Scientist: This site mixes oily leucines and alanines with serines and charged arginines, so a binder must cover nonpolar surface without stranding polar groups. The target is a bifunctional (p)ppGpp synthetase/hydrolase, possibly one domain of it: MSTLERAIVVATRAHEGQYDKGGAAYILHPLRVMMQVSTPEQRIVAVLHDVIEDTPLTLSDLAREGFTLKILAALLALSRRDGESYEDFVVRLGCDPLARTVKMADLADNSDLSRIACPGPADLARLARYRQASAYLQALA

The starting nanobody, numbered sequentially rather than by an antibody scheme, is: QVQLVESGGGLVQAGGSLRLSCAASGFTFSEAIFYWYRQAPGKEREWVAAIYIPTGTTEYADSVKGRFTISRDNAKNTVYLQMNSLKPEDTAVYYCYVVTYGSYWGQGTQVTVSA

Computed backbone of the complex, before any changes:
């Protein structure tokens, strides 16, 4: 029996002590992404979308919290595998409408260079990749 | 390559039971989410049941709750659908569907429930 409030608690605890490239608390990123989407399911997936990749929590831990299999499937789709190219990852997650919607909001937040003090060539290359992914996903919607 | 092989379909009288199997290969079974879908003639494919393999967590469509049970056998890389108290409206092709890091469909197995 999952709730948005429970998802926010889980994500906040899991990301505690993590920081983004600009030095801000990492939890602010999932919270901003959550605020850019509209349905309760989308918001739950958004706030949790980095938990599996960036924290010790597992998809099984989230199953035990009572999040639905639809939410778990979207979170799995949003998790890049070792050895998976970024392009293959984006194509794969685009097949899940819930994951696709959350990823577009995620890419929008990640494309904000104002939170990076000194953007370099690697930052600009990453931004170009994000723009290509966003265009691809928008064309599927 | 990912393979999903459904079996166990057939003809059964109303009130009867069938057990469908989905044998899986070509991916990490222990990390997957499995679904059963069905499609009656002239209708859209509809979701029936789901199981998350690592925890055994299950979900069911309202139309089958209390009659159908999804289960897994991790040793055999197999998912089952136990269908009890079958009704003519359960007549459909039943499909196994898996979400791992990709998503894949089986070929389907016919279930026919006679009055």
């Amino acid at each position: 029996m999952s709730t948005l409030e429970r998802a926010i608690v889980v994500a906040t605890r899991a990301h505690e002590g993590q920081y983004d490239k600009g030095g801000a608390a990492y939890i602010l990123h999932p919270l901003r992404v959550m605020m850019q989407v509209s349905t309760p399911e989308q918001r739950i997936v958004a706030v949790l979308h980095d938990v599996i990749e960036d924290t010790p929590l597992t998809l099984s831990d989230l199953a035990r919290e009572g999040f639905t299999l639809k939410i778990l499937a979207a979170l799995l789709a949003l998790s890049r595998r070792d050895g998976e190219s970024y392009e293959d990852f984006v194509v794969r997650l685009g097949c899940d409408p819930l994951a696709r919607t959350v990823k577009m909001a995620d890419l929008a937040d990640n494309s904000d260079l104002s939170r990076i003090a000194c953007p370099g060539p690697a930052d600009l290359a990453r931004l170009a990749r994000y723009r290509q992914a966003s265009a691809y996903l928008q064309a599927l919607a | 390559q990912v393979q999903l092989v459904e079996s166990g379909g057939g003809l059964v009288q109303a009130g009867g039971s069938l057990r469908l199997s989905c044998a899986a290969s070509g991916f990490t079974f222990s990390e997957a989410i499995f679904y059963w879908y069905r499609q009656a003639p002239g209708k859209e494919r509809e979701w029936v049941a789901a199981i998350y393999i690592p925890t055994g967590t299950t979900e069911y469509a309202d139309s089958v709750k209390g009659r159908f049970t999804i289960s897994r056998d991790n040793a055999k890389n197999t998912v089952y659908l136990q269908m009890n108290s079958l009704k003519p409206e359960d007549t459909a092709v039943y499909y196994c569907y898996v979400v791992t890091y990709g998503s894949y469909w089986g070929q389907g197995t016919q279930v026919t429930v006679s009055a």

Colleague: All structures and binding changes here are computed from modelled interfaces, not measured.

Scientist: The opening round changes the binder's tyrosine 52 to methionine, tyrosine 101 to glutamine and glycine 102 to asparagine. What is at stake?

Colleague: Tyr52, in CDR2, contacts target Leu59, Ser60, Ala63, Leu69 and Leu72. In CDR3, Tyr101 meets target Leu76, Ser79, Arg81 and Arg92, which Gly102 grazes. The variant comes out far behind in the prediction, with no reliable pose. Losing both rings may remove too much packing.

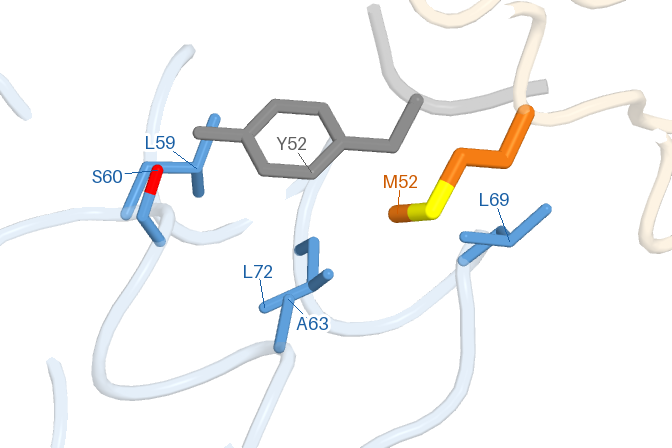
Tyrosine 52 to methionine beside target Leu59, Ser60 and Leu72, with the old side chain gray, the new orange and target residues blue. In every panel, a dashed line is a polar contact in that particular model; only those that persist from model to model count as bonds in the text.

Scientist: What about proline 54 to lysine, tyrosine 101 to leucine and glycine 102 to aspartate?

Colleague: Pro54 in CDR2 only brushes target Ser60, while the CDR3 pair meets Arg92. This too falls far behind, without a dependable pose. Leucine may fit the arginines less well than a flat ring, but it isn't tested alone.

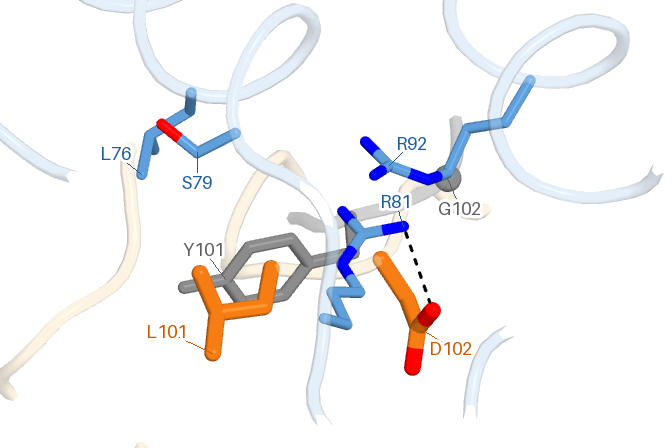
Tyrosine 101 to leucine and glycine 102 to aspartate near target Arg81 and Arg92.

Scientist: And isoleucine 33 to glutamine with tyrosine 101 to phenylalanine?

Colleague: Ile33, in CDR1, lies against target Leu69, Leu72 and Ala73, and Tyr101 reaches Leu76 and the arginines. The prediction puts this far behind, with placement uncertain. Phenylalanine keeps the ring, so I suspect the polar glutamine facing an oily patch.

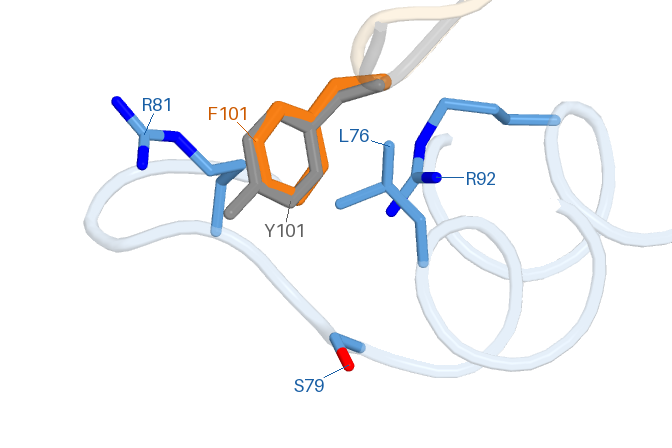
Tyrosine 101 to phenylalanine, overlaid on the baseline pose near target Leu76 and Arg92.

Scientist: How do threonine 55 to valine, valine 99 to tyrosine and tyrosine 101 to tryptophan fare?

Colleague: Thr55 in CDR2 touches target Ser60, Val99 in CDR3 touches Ala73, and Tyr101's backbone hydrogen-bonds to Arg92. The trio comes out far ahead in the prediction and becomes the baseline. Val55 adds target Ala63 and Arg64, Tyr99 covers Leu76 and Ala77, and Trp101 keeps Leu76 and both arginines, though not Ser79 or the hydrogen bond. Broader nonpolar coverage probably helps, with the credit shared.

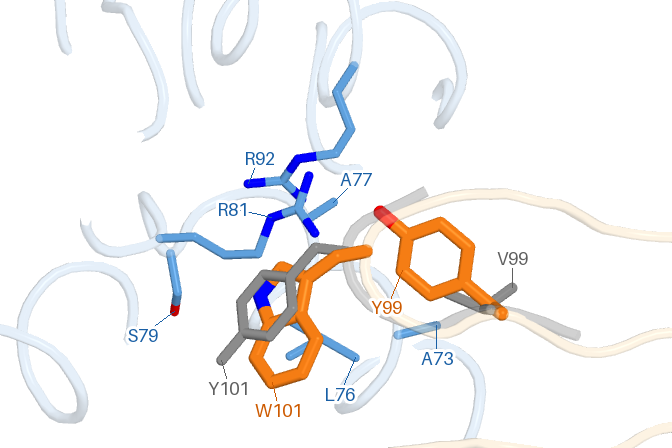
Tyrosine 101 to tryptophan and valine 99 to tyrosine around target Leu76, Ala77 and Arg92.

Scientist: Suppose we take valine 55 to threonine, tyrosine 99 to alanine and tryptophan 101 to phenylalanine?

Colleague: Those three supply the contacts just described. The result lands far behind, with no trustworthy pose. Alanine probably cannot replace Tyr99's cover over target Leu76 and Ala77, though the other substitutions may contribute.

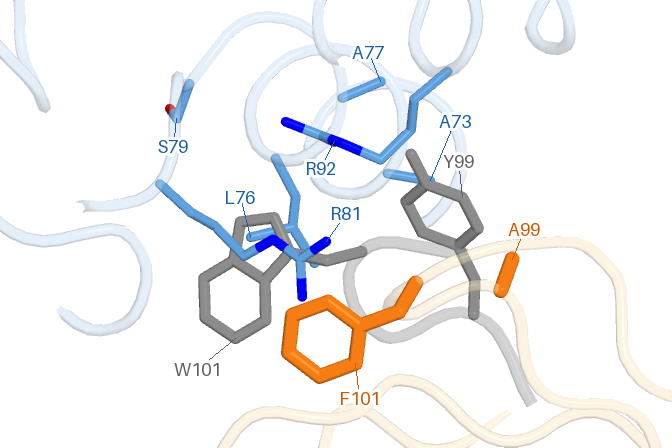
Tryptophan 101 to phenylalanine and tyrosine 99 to alanine, overlaid on the baseline pose near target Leu76 and Ala77.

Scientist: What of alanine 50 to serine, threonine 57 to serine and tyrosine 99 to proline?

Colleague: In CDR2, Ala50 skims target Leu69 and Thr57 rests on it, while Tyr99 covers Leu76 and Ala77. This finishes far behind in the prediction. Ser50 now presses on Leu69, but Ser57 hardly reaches it, and Pro99 only grazes Arg81. Val55 loses target Ser60 and Ala63, and Trp101 loses Leu76, suggesting that the disturbance spreads across both loops.

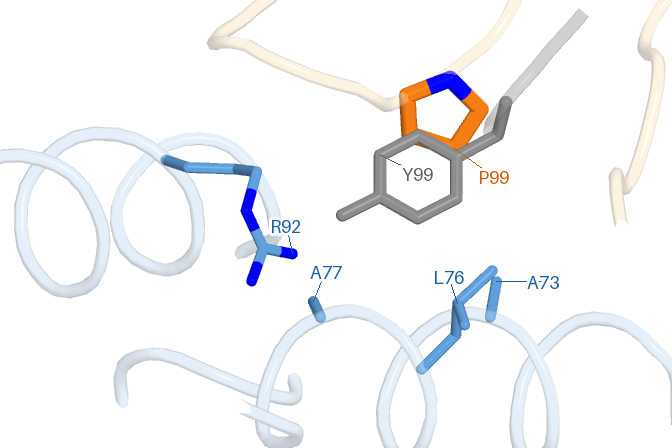
Tyrosine 99 to proline beside target Leu76 and Ala77.

Scientist: Then isoleucine 33 to serine with glycine 102 to aspartate?

Colleague: Ile33 sits on target Leu72 and Ala73, and Gly102 brushes Arg92. The pair ends up far behind, with no convincing pose. A small polar serine plausibly leaves that nonpolar patch uncovered, although losing glycine's flexibility could also matter.

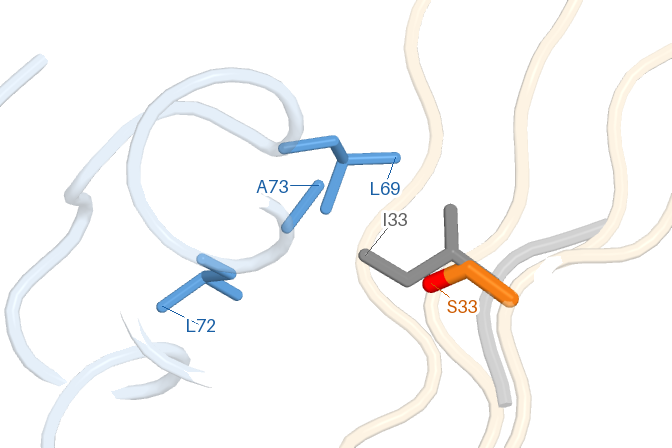
Isoleucine 33 to serine, overlaid on the baseline pose near target Leu72 and Ala73.

Scientist: How about tyrosine 52 to tryptophan and glutamate 59 to tryptophan?

Colleague: Tyr52 nestles among target Leu59, Ala63 and Leu72 and hydrogen-bonds to Ser60. The binder's Glu59, in CDR2, contacts target Thr68 and Leu69, accepting a hydrogen bond from Leu69's backbone. The prediction leaves this far behind and finds no secure pose. Tryptophan is bulkier and lacks the oxygens of either residue, which may spoil both fit and bonding.

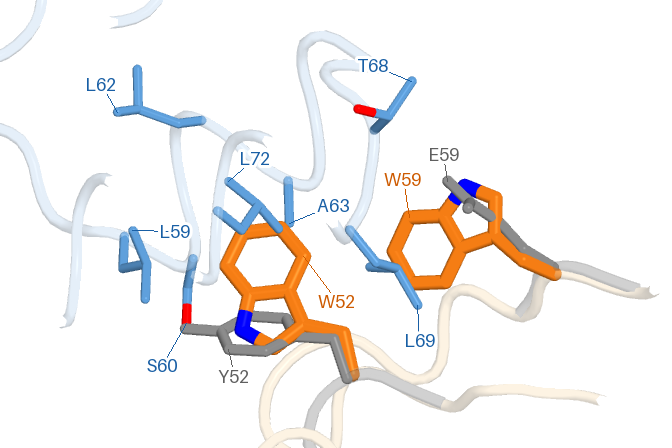
Tyrosine 52 and glutamate 59 to tryptophan, overlaid on the baseline pose near target Ser60, Thr68 and Leu69.

Scientist: And tyrosine 52 to glycine, tyrosine 99 to methionine and threonine 100 to tyrosine?

Colleague: The tyrosines occupy the target's Leu59 and Leu76 patches respectively, while Thr100 in CDR3 has no lasting contact. This comes out far behind, its pose unresolved. A ring added at 100 apparently cannot replace the two removed.

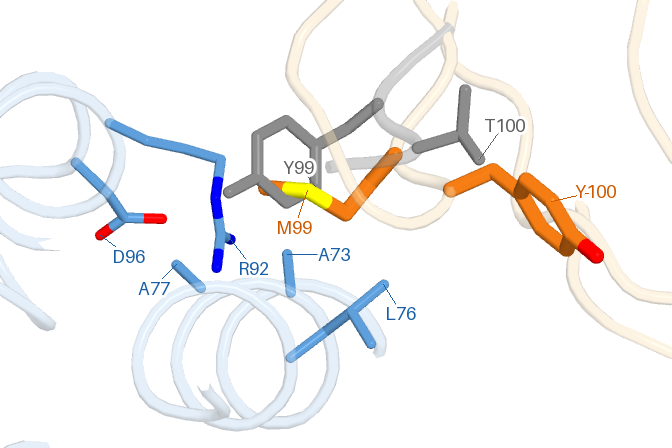
Tyrosine 99 to methionine and threonine 100 to tyrosine near target Leu76, Ala77 and Arg92.

Scientist: What happens with serine 30 to aspartate and threonine 57 to lysine?

Colleague: Ser30 in CDR1 makes no consistent contact, and Thr57 leans on target Leu69. This pair comes out ahead in the prediction and is the new baseline. Asp30 still makes no steady contact, Lys57 keeps Leu69, and Val55 loses target Ala63. Lysine's carbon chain can serve as a packing surface, but these contacts don't explain the gain.

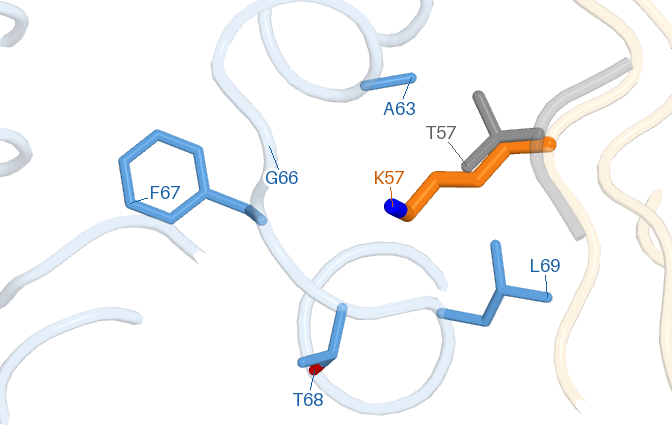
Threonine 57 to lysine beside target Ala63 and Leu69.

Scientist: Now isoleucine 51 to glutamate, proline 54 to valine and glutamate 59 to tryptophan?

Colleague: Ile51 in CDR2 grazes target Leu69, Pro54 grazes Ser60, and Glu59 bonds to Leu69's backbone. The variant drops far behind, with no credible pose. Losing that hydrogen bond is one candidate cause, and disturbing the loop's shape is another.

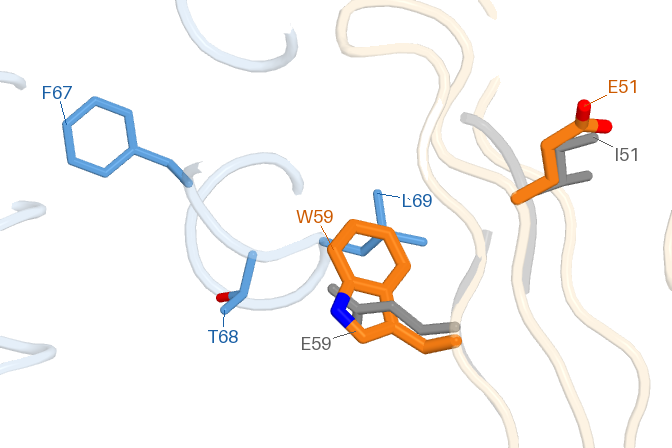
Glutamate 59 to tryptophan and isoleucine 51 to glutamate, overlaid on the baseline pose near target Thr68 and Leu69.

Scientist: Where do phenylalanine 29 to aspartate and tryptophan 101 to phenylalanine leave us?

Colleague: Phe29 in CDR1 has no persistent target contact, and Trp101 lies against target Leu76, Arg81 and Arg92. The prediction places this ahead, so both substitutions join the baseline. Phe101 keeps all three contacts, Asp29 just reaches Arg81, and the binder's Glu31 gains Leu76. A smaller ring evidently suffices here, and acid near arginine may help, though neither effect is isolated.

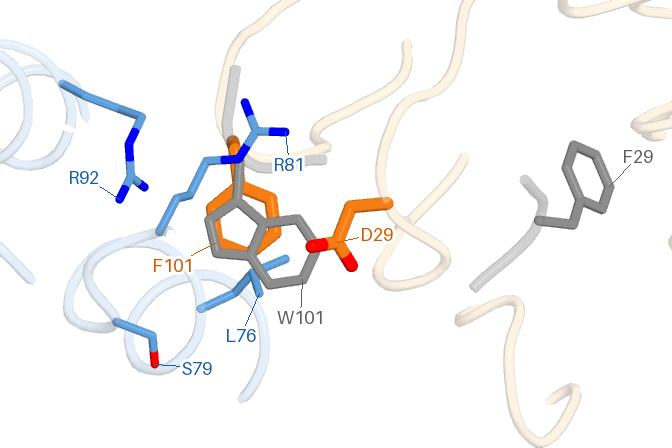
Tryptophan 101 to phenylalanine and phenylalanine 29 to aspartate near target Leu76, Arg81 and Arg92.

Scientist: What about isoleucine 51 to valine with phenylalanine 101 to glycine?

Colleague: Ile51 skims target Leu69, and Phe101 spans Leu76 and both arginines. This comes out far behind in the prediction. Val51 still skims Leu69, while Gly101 offers only a backbone hydrogen bond to Arg92. Elsewhere in the binder, Glu31 trades Leu76 for hydrogen bonds to Ser60 and Ile33 gains Leu69, but Lys57 loses Ala63 and Tyr99 its bond to Arg92. The new contacts seem a poor exchange for the ring.

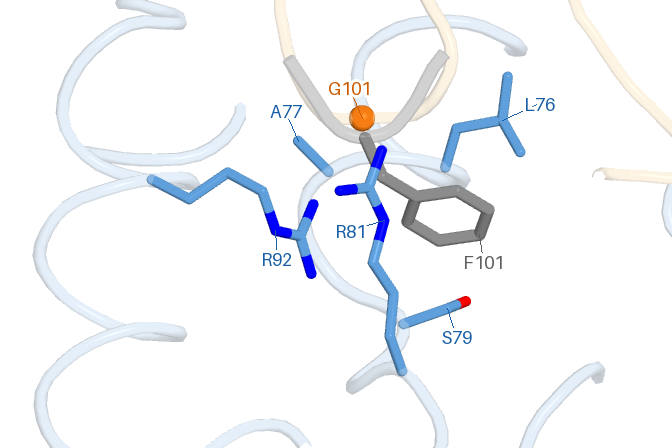
Phenylalanine 101 to glycine beside target Leu76, Arg81 and Arg92.

Scientist: And tyrosine 52 to alanine with phenylalanine 101 to arginine?

Colleague: Tyr52 bonds to target Ser60 amid the leucines, and Phe101 faces Arg81 and Arg92. The design trails far behind, without a reliable pose. Alanine probably leaves a gap, and arginine brings positive charge to an already positive patch.

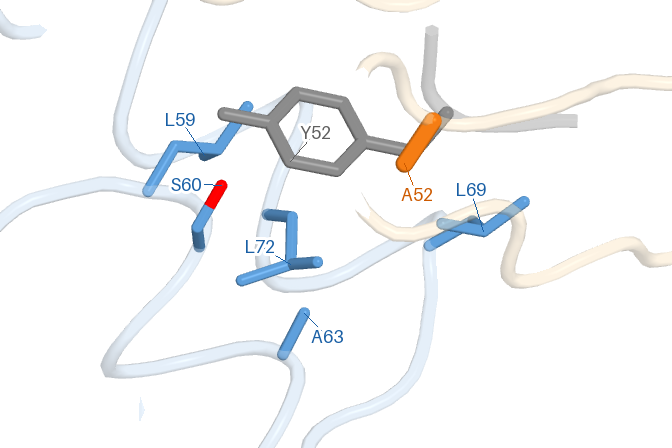
Tyrosine 52 to alanine beside target Leu59, Ser60 and Leu72.

Scientist: How do isoleucine 33 to threonine, glutamate 59 to aspartate and phenylalanine 101 to leucine do?

Colleague: Ile33 covers target Leu72 and Ala73, Glu59 reaches Leu69's backbone, and Phe101 meets Leu76 and the arginines. The prediction has this far behind, with placement unsettled. Individually modest changes may add up: less nonpolar surface, a shorter acid and no ring.

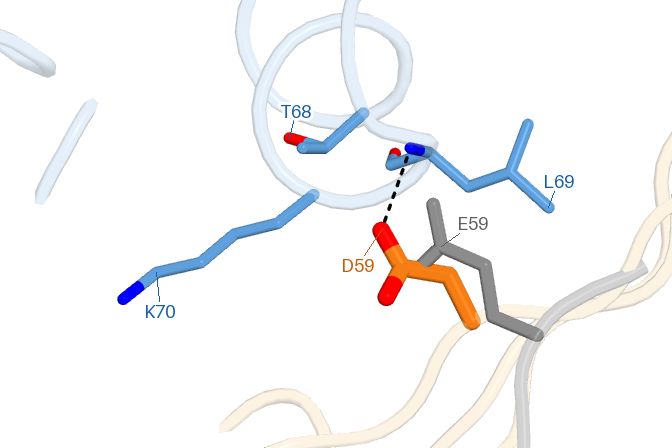
Glutamate 59 to aspartate beside target Thr68 and Leu69.

Scientist: Which design is best overall?

Colleague: The one carrying Asp29, Asp30, Val55, Lys57, Tyr99 and Phe101, which comes out far ahead of the start in the prediction, with a confidently modelled interface: QVQLVESGGGLVQAGGSLRLSCAASGFTDDEAIFYWYRQAPGKEREWVAAIYIPVGKTEYADSVKGRFTISRDNAKNTVYLQMNSLKPEDTAVYYCYVYTFGSYWGQGTQVTVSA

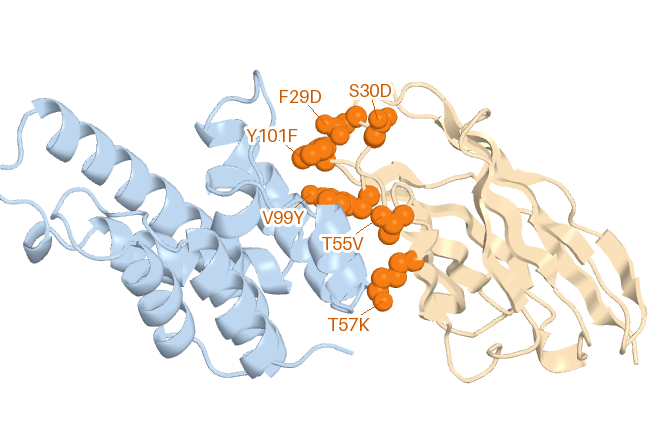
The final complex, target pale blue and binder pale orange, with side chains differing from the start as orange spheres.

Scientist: So what does this target want?

Colleague: The predictions favor aromatic rings at three binder positions: Tyr52 among target Leu59, Ala63 and Leu72, bonding to Ser60; Tyr99 over Leu76 and Ala77, bonding to Arg92; and phenylalanine or tryptophan at 101 against Leu76, Arg81 and Arg92. They also favor nonpolar Ile33 on target Leu72 and Ala73, and Glu59 reaching Leu69's backbone. Val55 and Lys57 add packing, and the aspartates at 29 and 30 are accommodated at the edge.

They disfavor removing those rings, putting polar residues at 33, and replacing Tyr52 or Glu59, even with something larger. Every round combines substitutions, so each single-position preference remains an inference.